Nanobody variants against a STAS domain-containing protein

Target, a STAS domain-containing protein from Micrococcales: MGLIEQAEATGGIDVVSSGGRTCVRMWGEVDGGLRDQASASMALALATTDPVVVDATDVRFIDSSGLAFILQLHLAAAESGQAVTLRDPNRAVLELLEMIGMGEAIVLEHVAPADRPAAS

Starting nanobody, numbered sequentially along the chain: QLQLQESGPGLVKPSETLSLTCTVSGGSVSASFVYNSWIRQPPGKGLEWIGHIVYGRLTFYNPSLKNRVTISVDTSKNQFSLKLSSVTAADTAVYYCARLNLEEALELSRGQGTLVTVSS

Predicted structure:
């Protein structure tokens, strides 16, 4: 273990709103060290009624703390009637969900052809 | 101290409806930030998520099973139930009820499981 790195050097969570959708982006190593970013992202995502996309495209590692955040967001959004989808082309989140028996519990992002290269 | 107990018939005839009940002790079936889930493990295969109910009322089902699955809650008995219609031999599995409590950290509780055999 080296020096305590800045949170964004090892991983991160943030929120980007665009086009009537809220994107909760996650990247790098997503674990309990991101608690403050997760809390802020939850508050921002639930501040509107817009649909939420959890984008895990750039996640390299996720543990039970990171999974708990995603599931907490999914539960809170369900209570408020907000749709939640998961974008996880590398299966970092999906693999963990499958290990606990919840492999299809979160609806996957419906990807339009323009958003996904034909050779994907 | 939370406990989950599956109950229901262990043998179901093809084309009939599989029906199981999970009794929850030590927590409310309609609590916030809780997934009350049904999971199964066919012989020699991995865990398969069947579906869950959240807030005692909102249901989410595995797309591969969705036309045959109903999950419901009886809050007066603190129970949630599974009905899987039109069963075949492929539905033979150990069925588990499970509860993911996400209020503070991910906490998984799972019943002992019950074998349901679909056979003539």
């Amino acid at each position: 273990m080296g020096l305590i790195e800045q949170a964004e050097a090892t991983g991160g969570i943030d929120v980007v709103s665009s086009g009537g959708r809220t994107c909760v982006r996650m990247w790098g190593e997503v674990d309990g060290g991101l608690r403050d970013q997760a809390s802020a992202s939850m508050a921002l995502a639930l501040a509107t009624t817009d649909p939420v996309v959890v984008d895990a495209t750039d996640v390299r590692f996720i543990d039970s703390s990171g999974l708990a955040f995603i599931l907490q967001l999914h539960l809170a959004a369900a209570e408020s009637g907000q749709a939640v989808t998961l974008r996880d082309p590398n299966r970092a989140v999906l693999e963990l969900l499958e290990m606990i028996g919840m492999g299809e519990a979160i609806v996957l992002e419906h990807v339009a052809p323009a958003d996904r290269p034909a050779a994907s | 101290q939370l406990q989950l107990q599956e109950s229901g018939p262990g043998l179901v005839k093809p084309s009939e409806t599989l029906s199981l009940t999970c009794t929850v002790s030590g927590g409310s079936v309609s609590a916030s930030f809780v997934y009350n889930s049904w999971i199964r493990q066919p012989p020699g295969k991995g865990l398969e998520w069947i579906g869950h109910i959240v807030y005692g009322r909102l249901t989410f089902y595995n797309p591969s099973l969705k036309n045959r699955v109903t999950i419901s809650v009886d809050t007066s008995k603190n129970q949630f139930s599974l009905k899987l219609s039109s069963v075949t031999a492929a539905d033979t599995a150990v069925y588990y009820c499970a509860r993911l409590n996400l209020e503070e950290a991910l906490e998984l509780s799972r019943g002992q499981g019950t074998l349901v055999t679909v056979s003539s």

The structures and binding effects described here, however plausible, were computed rather than measured.

1. The first parent, meaning the best design so far, was the starting nanobody. The mutation L106T changed a CDR3 leucine that lay against the target's helical residues L67 and A68. Following this mutation, the binder was predicted to bind less tightly, and the parent was kept. The variant could not be placed reliably on the target, so a loss of hydrophobic contact with the smaller, more polar threonine was only a guess at the cause.

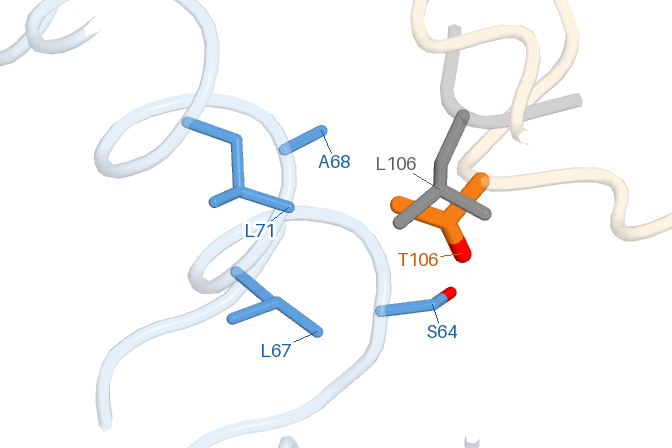
L106T is shown near target S64, L67, A68 and L71, with the old side chain gray, the new one orange and target residues blue. The close-ups each come from a single predicted structure, whose polar contacts are dashed; a bond that most other predictions lack is treated as absent in the text.

2. Y35N in CDR1 was combined with L106E in CDR3. Y35 had touched target L71, H74, L75 and M102, with hydrogen bonds to H74 and the L71 backbone, while L106 had met target L67 and A68. Once both mutations were made, binding was expected to fall far below that of the parent, which stayed. No dependable model of the complex emerged. Polar side chains probably suited these largely hydrophobic surfaces poorly, but the two effects could not be separated.

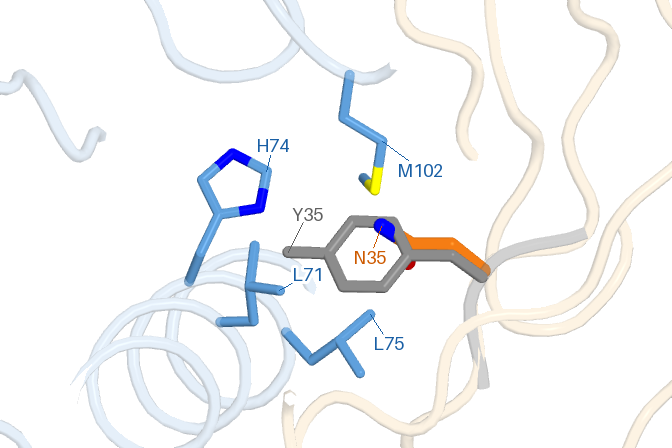
Y35N is shown near target L71, H74, L75 and M102, with the variant laid onto the parent's pose.

3. The next variant carried F33W in CDR1 and L100I in CDR3. F33 had rested on target L75, and binder L100 on target I100 and M102. It seemed from the prediction that the pair left affinity far higher, and this variant became the parent. W33 reached target Q72 as well as L75, while the new isoleucine touched target M102. The broader indole may have covered more of the helix, and isoleucine may have fitted its site better, but neither mutation was tried alone.

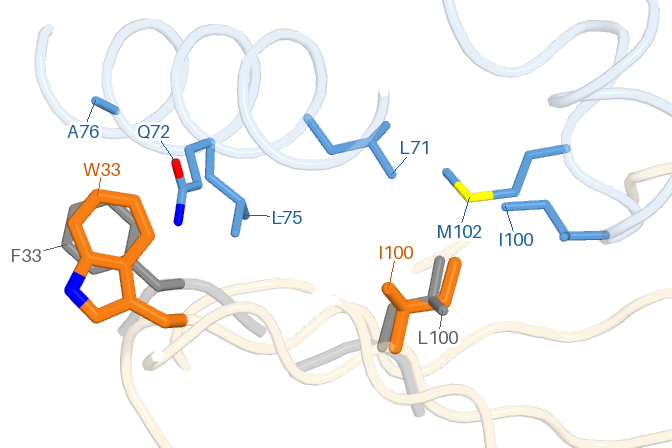
L100I and F33W are shown with target L71, Q72, L75, A76, I100 and M102.

4. L108F replaced a CDR3 leucine that touched target I100. Binding was computed for this mutation, which helped, and it was carried forward. F108 met the same target residue, and binder H52 gained a contact with target M102. The larger aromatic side chain plausibly covered the hydrophobic surface at the end of this target helix more fully.

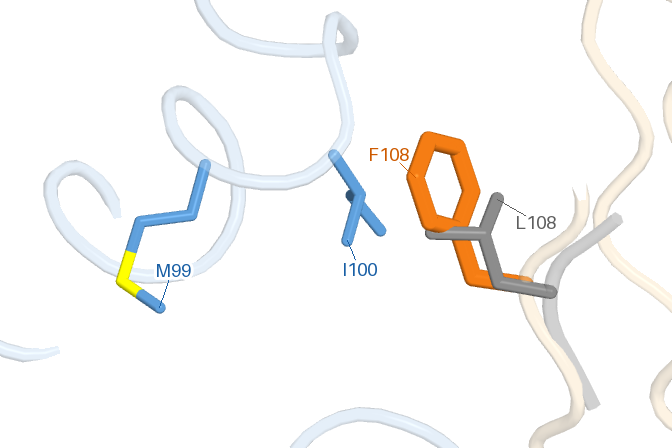
L108F is shown beside target M99 and I100.

5. Y55N altered a CDR2 tyrosine that lay against target L75 and E79 and hydrogen-bonded to the L75 backbone. Relative to the parent, the mutation made the nanobody a better predicted binder, and the variant became the new parent. N55 formed a hydrogen bond with target E79, which binder L58 now touched too, although Y35 no longer nestled against target L71. A compact amide able to donate a hydrogen bond apparently suited this acidic spot better than a bulky ring.

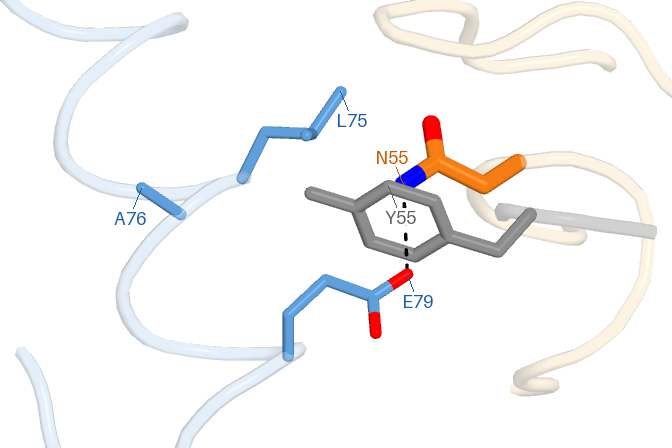
Y55N is shown with target L75, A76 and E79.

6. I100F changed the binder's CDR3 isoleucine, which in the current parent sat among target L71, I100 and M102. There was reason to expect much weaker binding, so the parent was retained. F100 still touched target I100 and M102 but not L71. Binder Y35 lost its hold on target H74 and a hydrogen bond to the L75 backbone, although W49 and F60 picked up contacts. The ring was probably too bulky for this site and disturbed the neighbouring tyrosine.

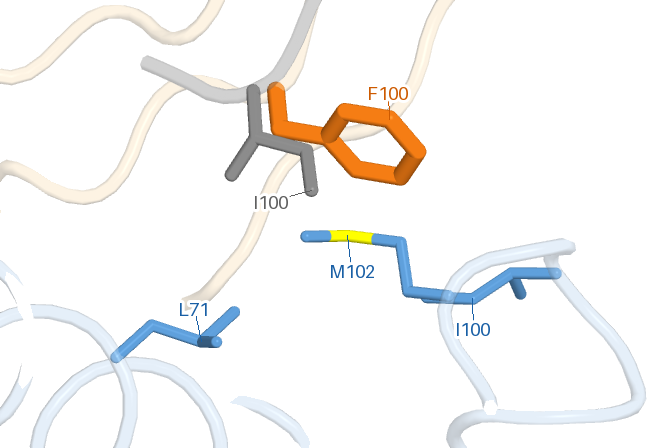
The binder mutation I100F is shown among target L71, I100 and M102.

7. H52L in CDR2 came together with L102M in CDR3. H52 had touched target M102, while binder L102 had contacted target A68, L71 and Q72, its backbone hydrogen-bonding to Q72. Following these mutations, the binder was predicted to bind far less tightly, and neither was kept. The nanobody sat differently on the target, with L52 against L75. The new methionine met target L67, A68 and L96, and its backbone bonded to S64. Either mutation could have caused the rearrangement.

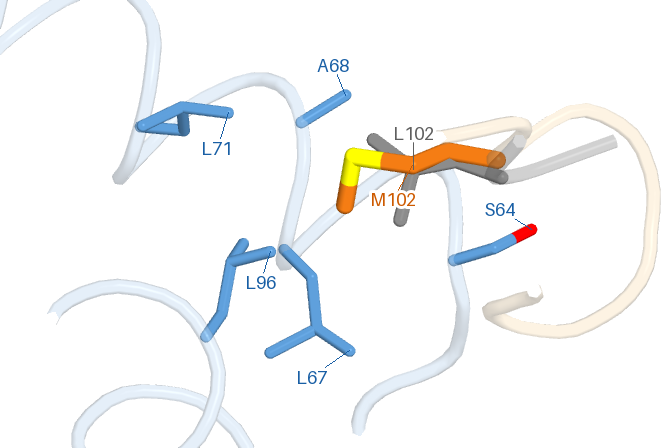
L102M is shown with target S64, L67, A68, L71 and L96, with the parent laid onto the variant's pose.

8. N55P replaced the CDR2 asparagine that hydrogen-bonded to target E79. Once proline was in place, binding was expected to decrease sharply, and the parent stood. P55 touched target L75 and made no bond to E79. Binder R57 also lost its salt bridge to E79, and the W49 backbone its hydrogen bond to target E104. Proline, which lacks a hydrogen-bond donor and restricts the backbone, may have both removed an interaction and reshaped the loop.

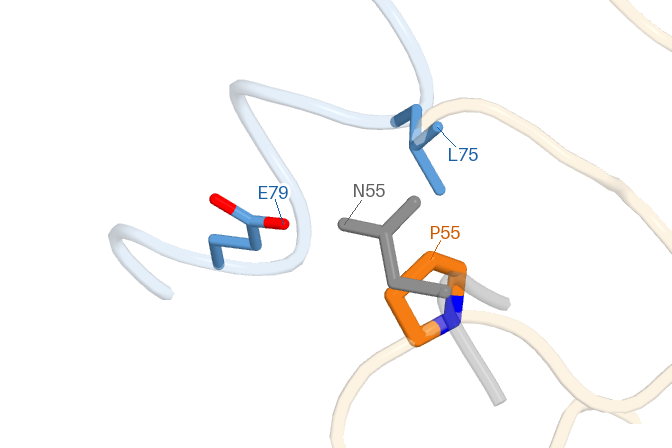
N55P is shown beside target L75 and E79.

9. E104H changed the binder's own E104, a CDR3 residue that only grazed target Q72. The mutation seemed to leave predicted affinity about where it was, and it was not adopted. Histidine likewise just brushed Q72. With so little contact, the charge and shape of this side chain probably mattered little.

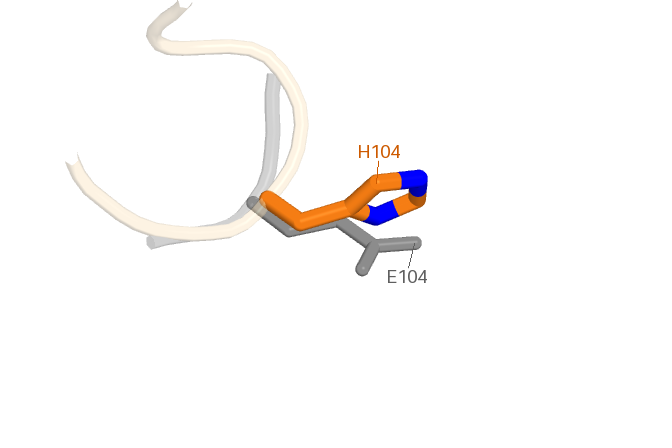
The binder mutation E104H is shown, with no target residue close enough to be drawn.

10. Y35L replaced the CDR1 tyrosine, which in this parent touched target H74, L75 and M102 and hydrogen-bonded to H74 and the backbones of L71 and L75. Binding was modelled for the mutation, which hurt it greatly, and tyrosine stayed. L35 kept only the contact with L75. Elsewhere, the hydrogen bonds from binder W49 to target E104 and from N55 to target E79 disappeared. Hydrophobicity alone apparently could not stand in for the ring's reach and the hydroxyl's bonding.

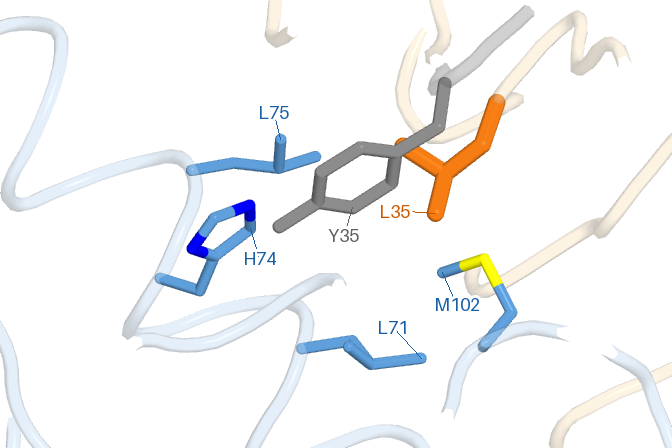
Y35L is shown with target L71, H74, L75 and M102.

11. S37L in CDR1 was paired with L102S in CDR3. S37 had scarcely reached target M102, whereas binder L102 had lain against target A68, L71 and Q72. Relative to the parent, the pair made the nanobody a poorer predicted binder and was dropped. L37 now pressed against target M102, and S102 kept the L71 contact and the backbone hydrogen bond to Q72 but lost A68. Crowding at position 37 or lost hydrophobic surface at 102 could each have been responsible.

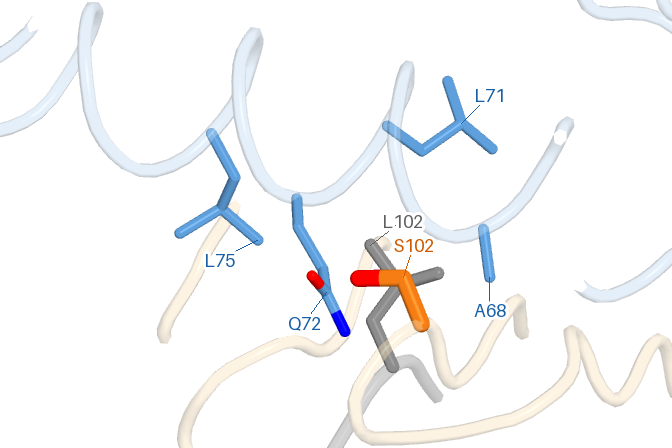
L102S is shown with target A68, L71, Q72 and L75.

12. F60I changed a CDR2 phenylalanine that rested on target A78. There was reason to expect that it made binding much weaker, and the parent was unchanged. I60 only skimmed target H74 and A78. Binder L58 shifted from target E79 to A78, and the W49 backbone lost its bond to target E104. The shorter, branched side chain probably could not span the gap to the helix as the ring had.

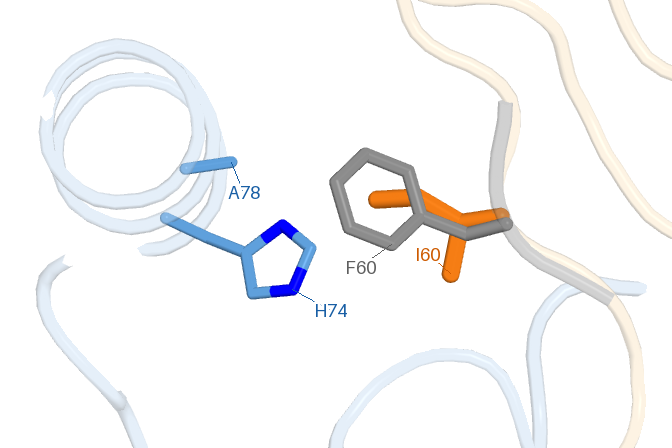
F60I is shown beside target H74 and A78.

13. Y35M put methionine in place of the CDR1 tyrosine that hydrogen-bonded to target L71, H74 and L75 and touched M102. Once this variant was considered, binding was expected to decrease relative to the parent, which was kept. M35 lay against target L71 and L75 without any of those hydrogen bonds. As with leucine, binder I100 lost contact with target I100. A flexible chain seemingly filled part of the space but could not supply tyrosine's polar interactions.

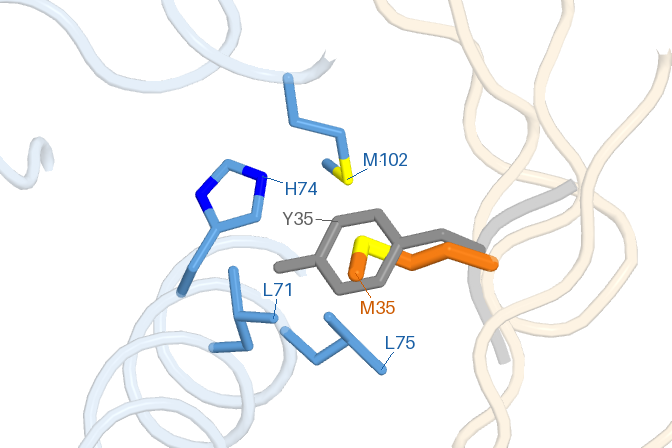
Y35M is shown with target L71, H74, L75 and M102.

14. N55R and L58A altered two CDR2 residues facing target E79, the first hydrogen-bonded to it and the second leaning on it. It seemed that the pair left computed affinity far lower, and neither was carried forward. R55 touched target L75 and formed a salt bridge with E79, while A58 made no lasting contact and W49 lost its backbone bond to target E104. Arginine's bulk or the missing leucine may have outweighed the new charge pair.

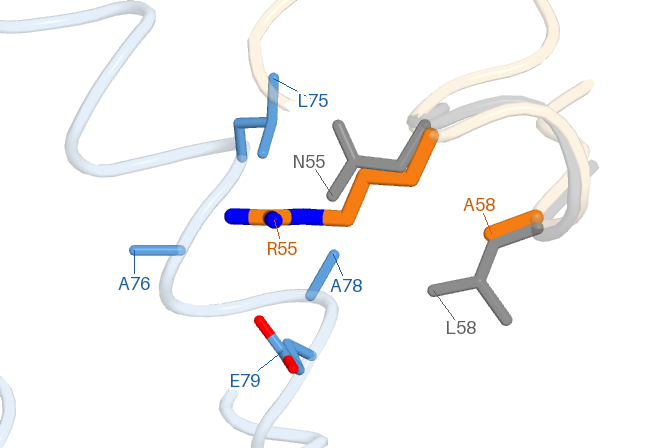
N55R and L58A are shown with target L75, A76, A78 and E79.

15. L102T changed only the CDR3 leucine that contacted target A68, L71 and Q72. Binding was computed for this mutation, which neither helped nor hurt appreciably, so leucine remained. T102 touched target L71 and L75 and preserved the backbone hydrogen bond to Q72. Binder W33, Y35 and L58 gained contacts, though Y35 lost its bond to the target L75 backbone. These changes may have offset one another, making a smaller side chain tolerable.

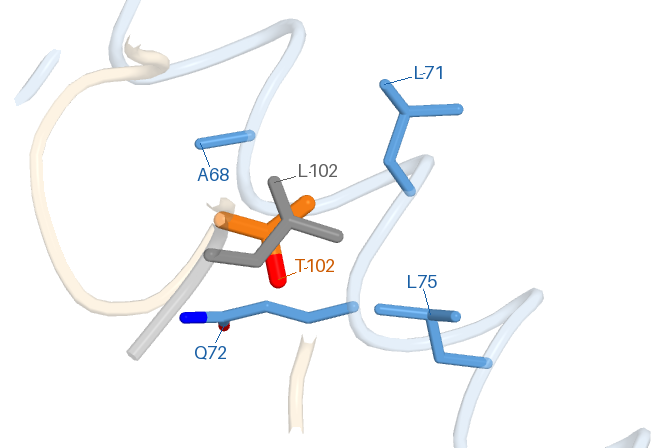
L102T is shown with target A68, L71, Q72 and L75.

16. W33Y replaced the CDR1 tryptophan that covered target Q72 and L75. Relative to the parent, it made the nanobody a poorer binder in the prediction, and tryptophan was retained. Y33 made only glancing contact with L75. This suggested that the site called for the broad surface of an indole, and that a smaller aromatic ring was not equivalent.

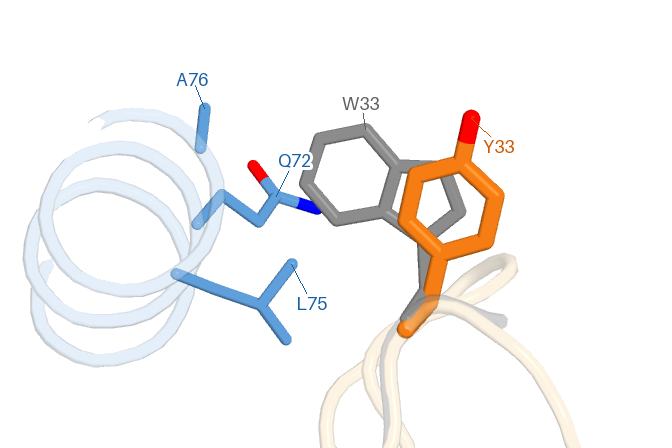
W33Y is shown with target Q72, L75 and A76.

17. N55M exchanged the CDR2 asparagine, hydrogen-bonded to target E79, for methionine. There was reason to expect far weaker binding, and the parent stayed. M55 lay against target L75 and E79 but formed no hydrogen bond. The likely cost was putting a nonpolar side chain beside a carboxylate that had previously had an amide partner.

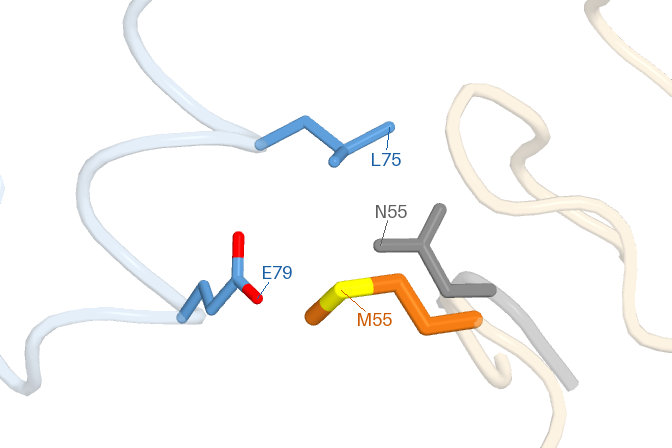
N55M is shown beside target L75 and E79.

The best design overall was variant 5, which carried F33W, Y55N, L100I and L108F and was predicted to bind far better than the starting nanobody. Its interface was modelled with confidence.

Final sequence: QLQLQESGPGLVKPSETLSLTCTVSGGSVSASWVYNSWIRQPPGKGLEWIGHIVNGRLTFYNPSLKNRVTISVDTSKNQFSLKLSSVTAADTAVYYCARINLEEALEFSRGQGTLVTVSS

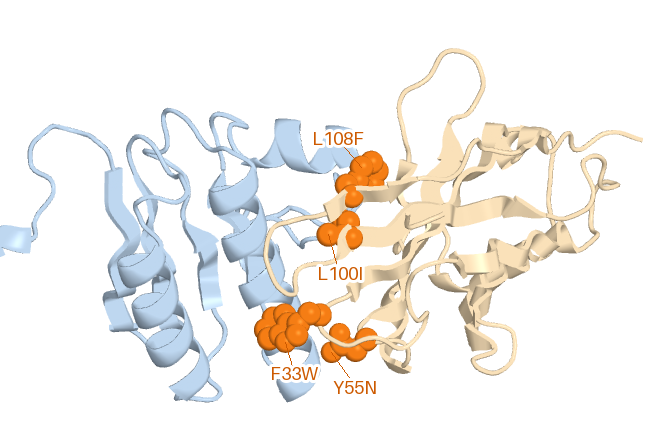
The whole final complex is shown with the target pale blue, the binder pale orange and the side chains that differ from the start as orange spheres.

The predictions favored a binder that covered the target helix from L67 to E79 and the nearby hydrophobic patch at I100 and M102. Along the helix, they favored tyrosine at binder position 35 for its ring and hydrogen bonds, tryptophan at 33, phenylalanine at 60 and leucine at 106. Against the patch, they preferred isoleucine to phenylalanine at binder position 100, but phenylalanine to leucine at 108. Target E79 was best served by a compact hydrogen-bond donor, N55, alongside binder R57 and L58. Framework residues I39, W49 and N62 met the target loop around G101 and E104, but were never varied.

Binder position 102 tolerated threonine with its backbone bond intact, and 104 tolerated histidine. The predictions argued against aliphatic replacements at 35 and 60, a smaller ring at 33, proline or long side chains at 55, and polar residues at 106.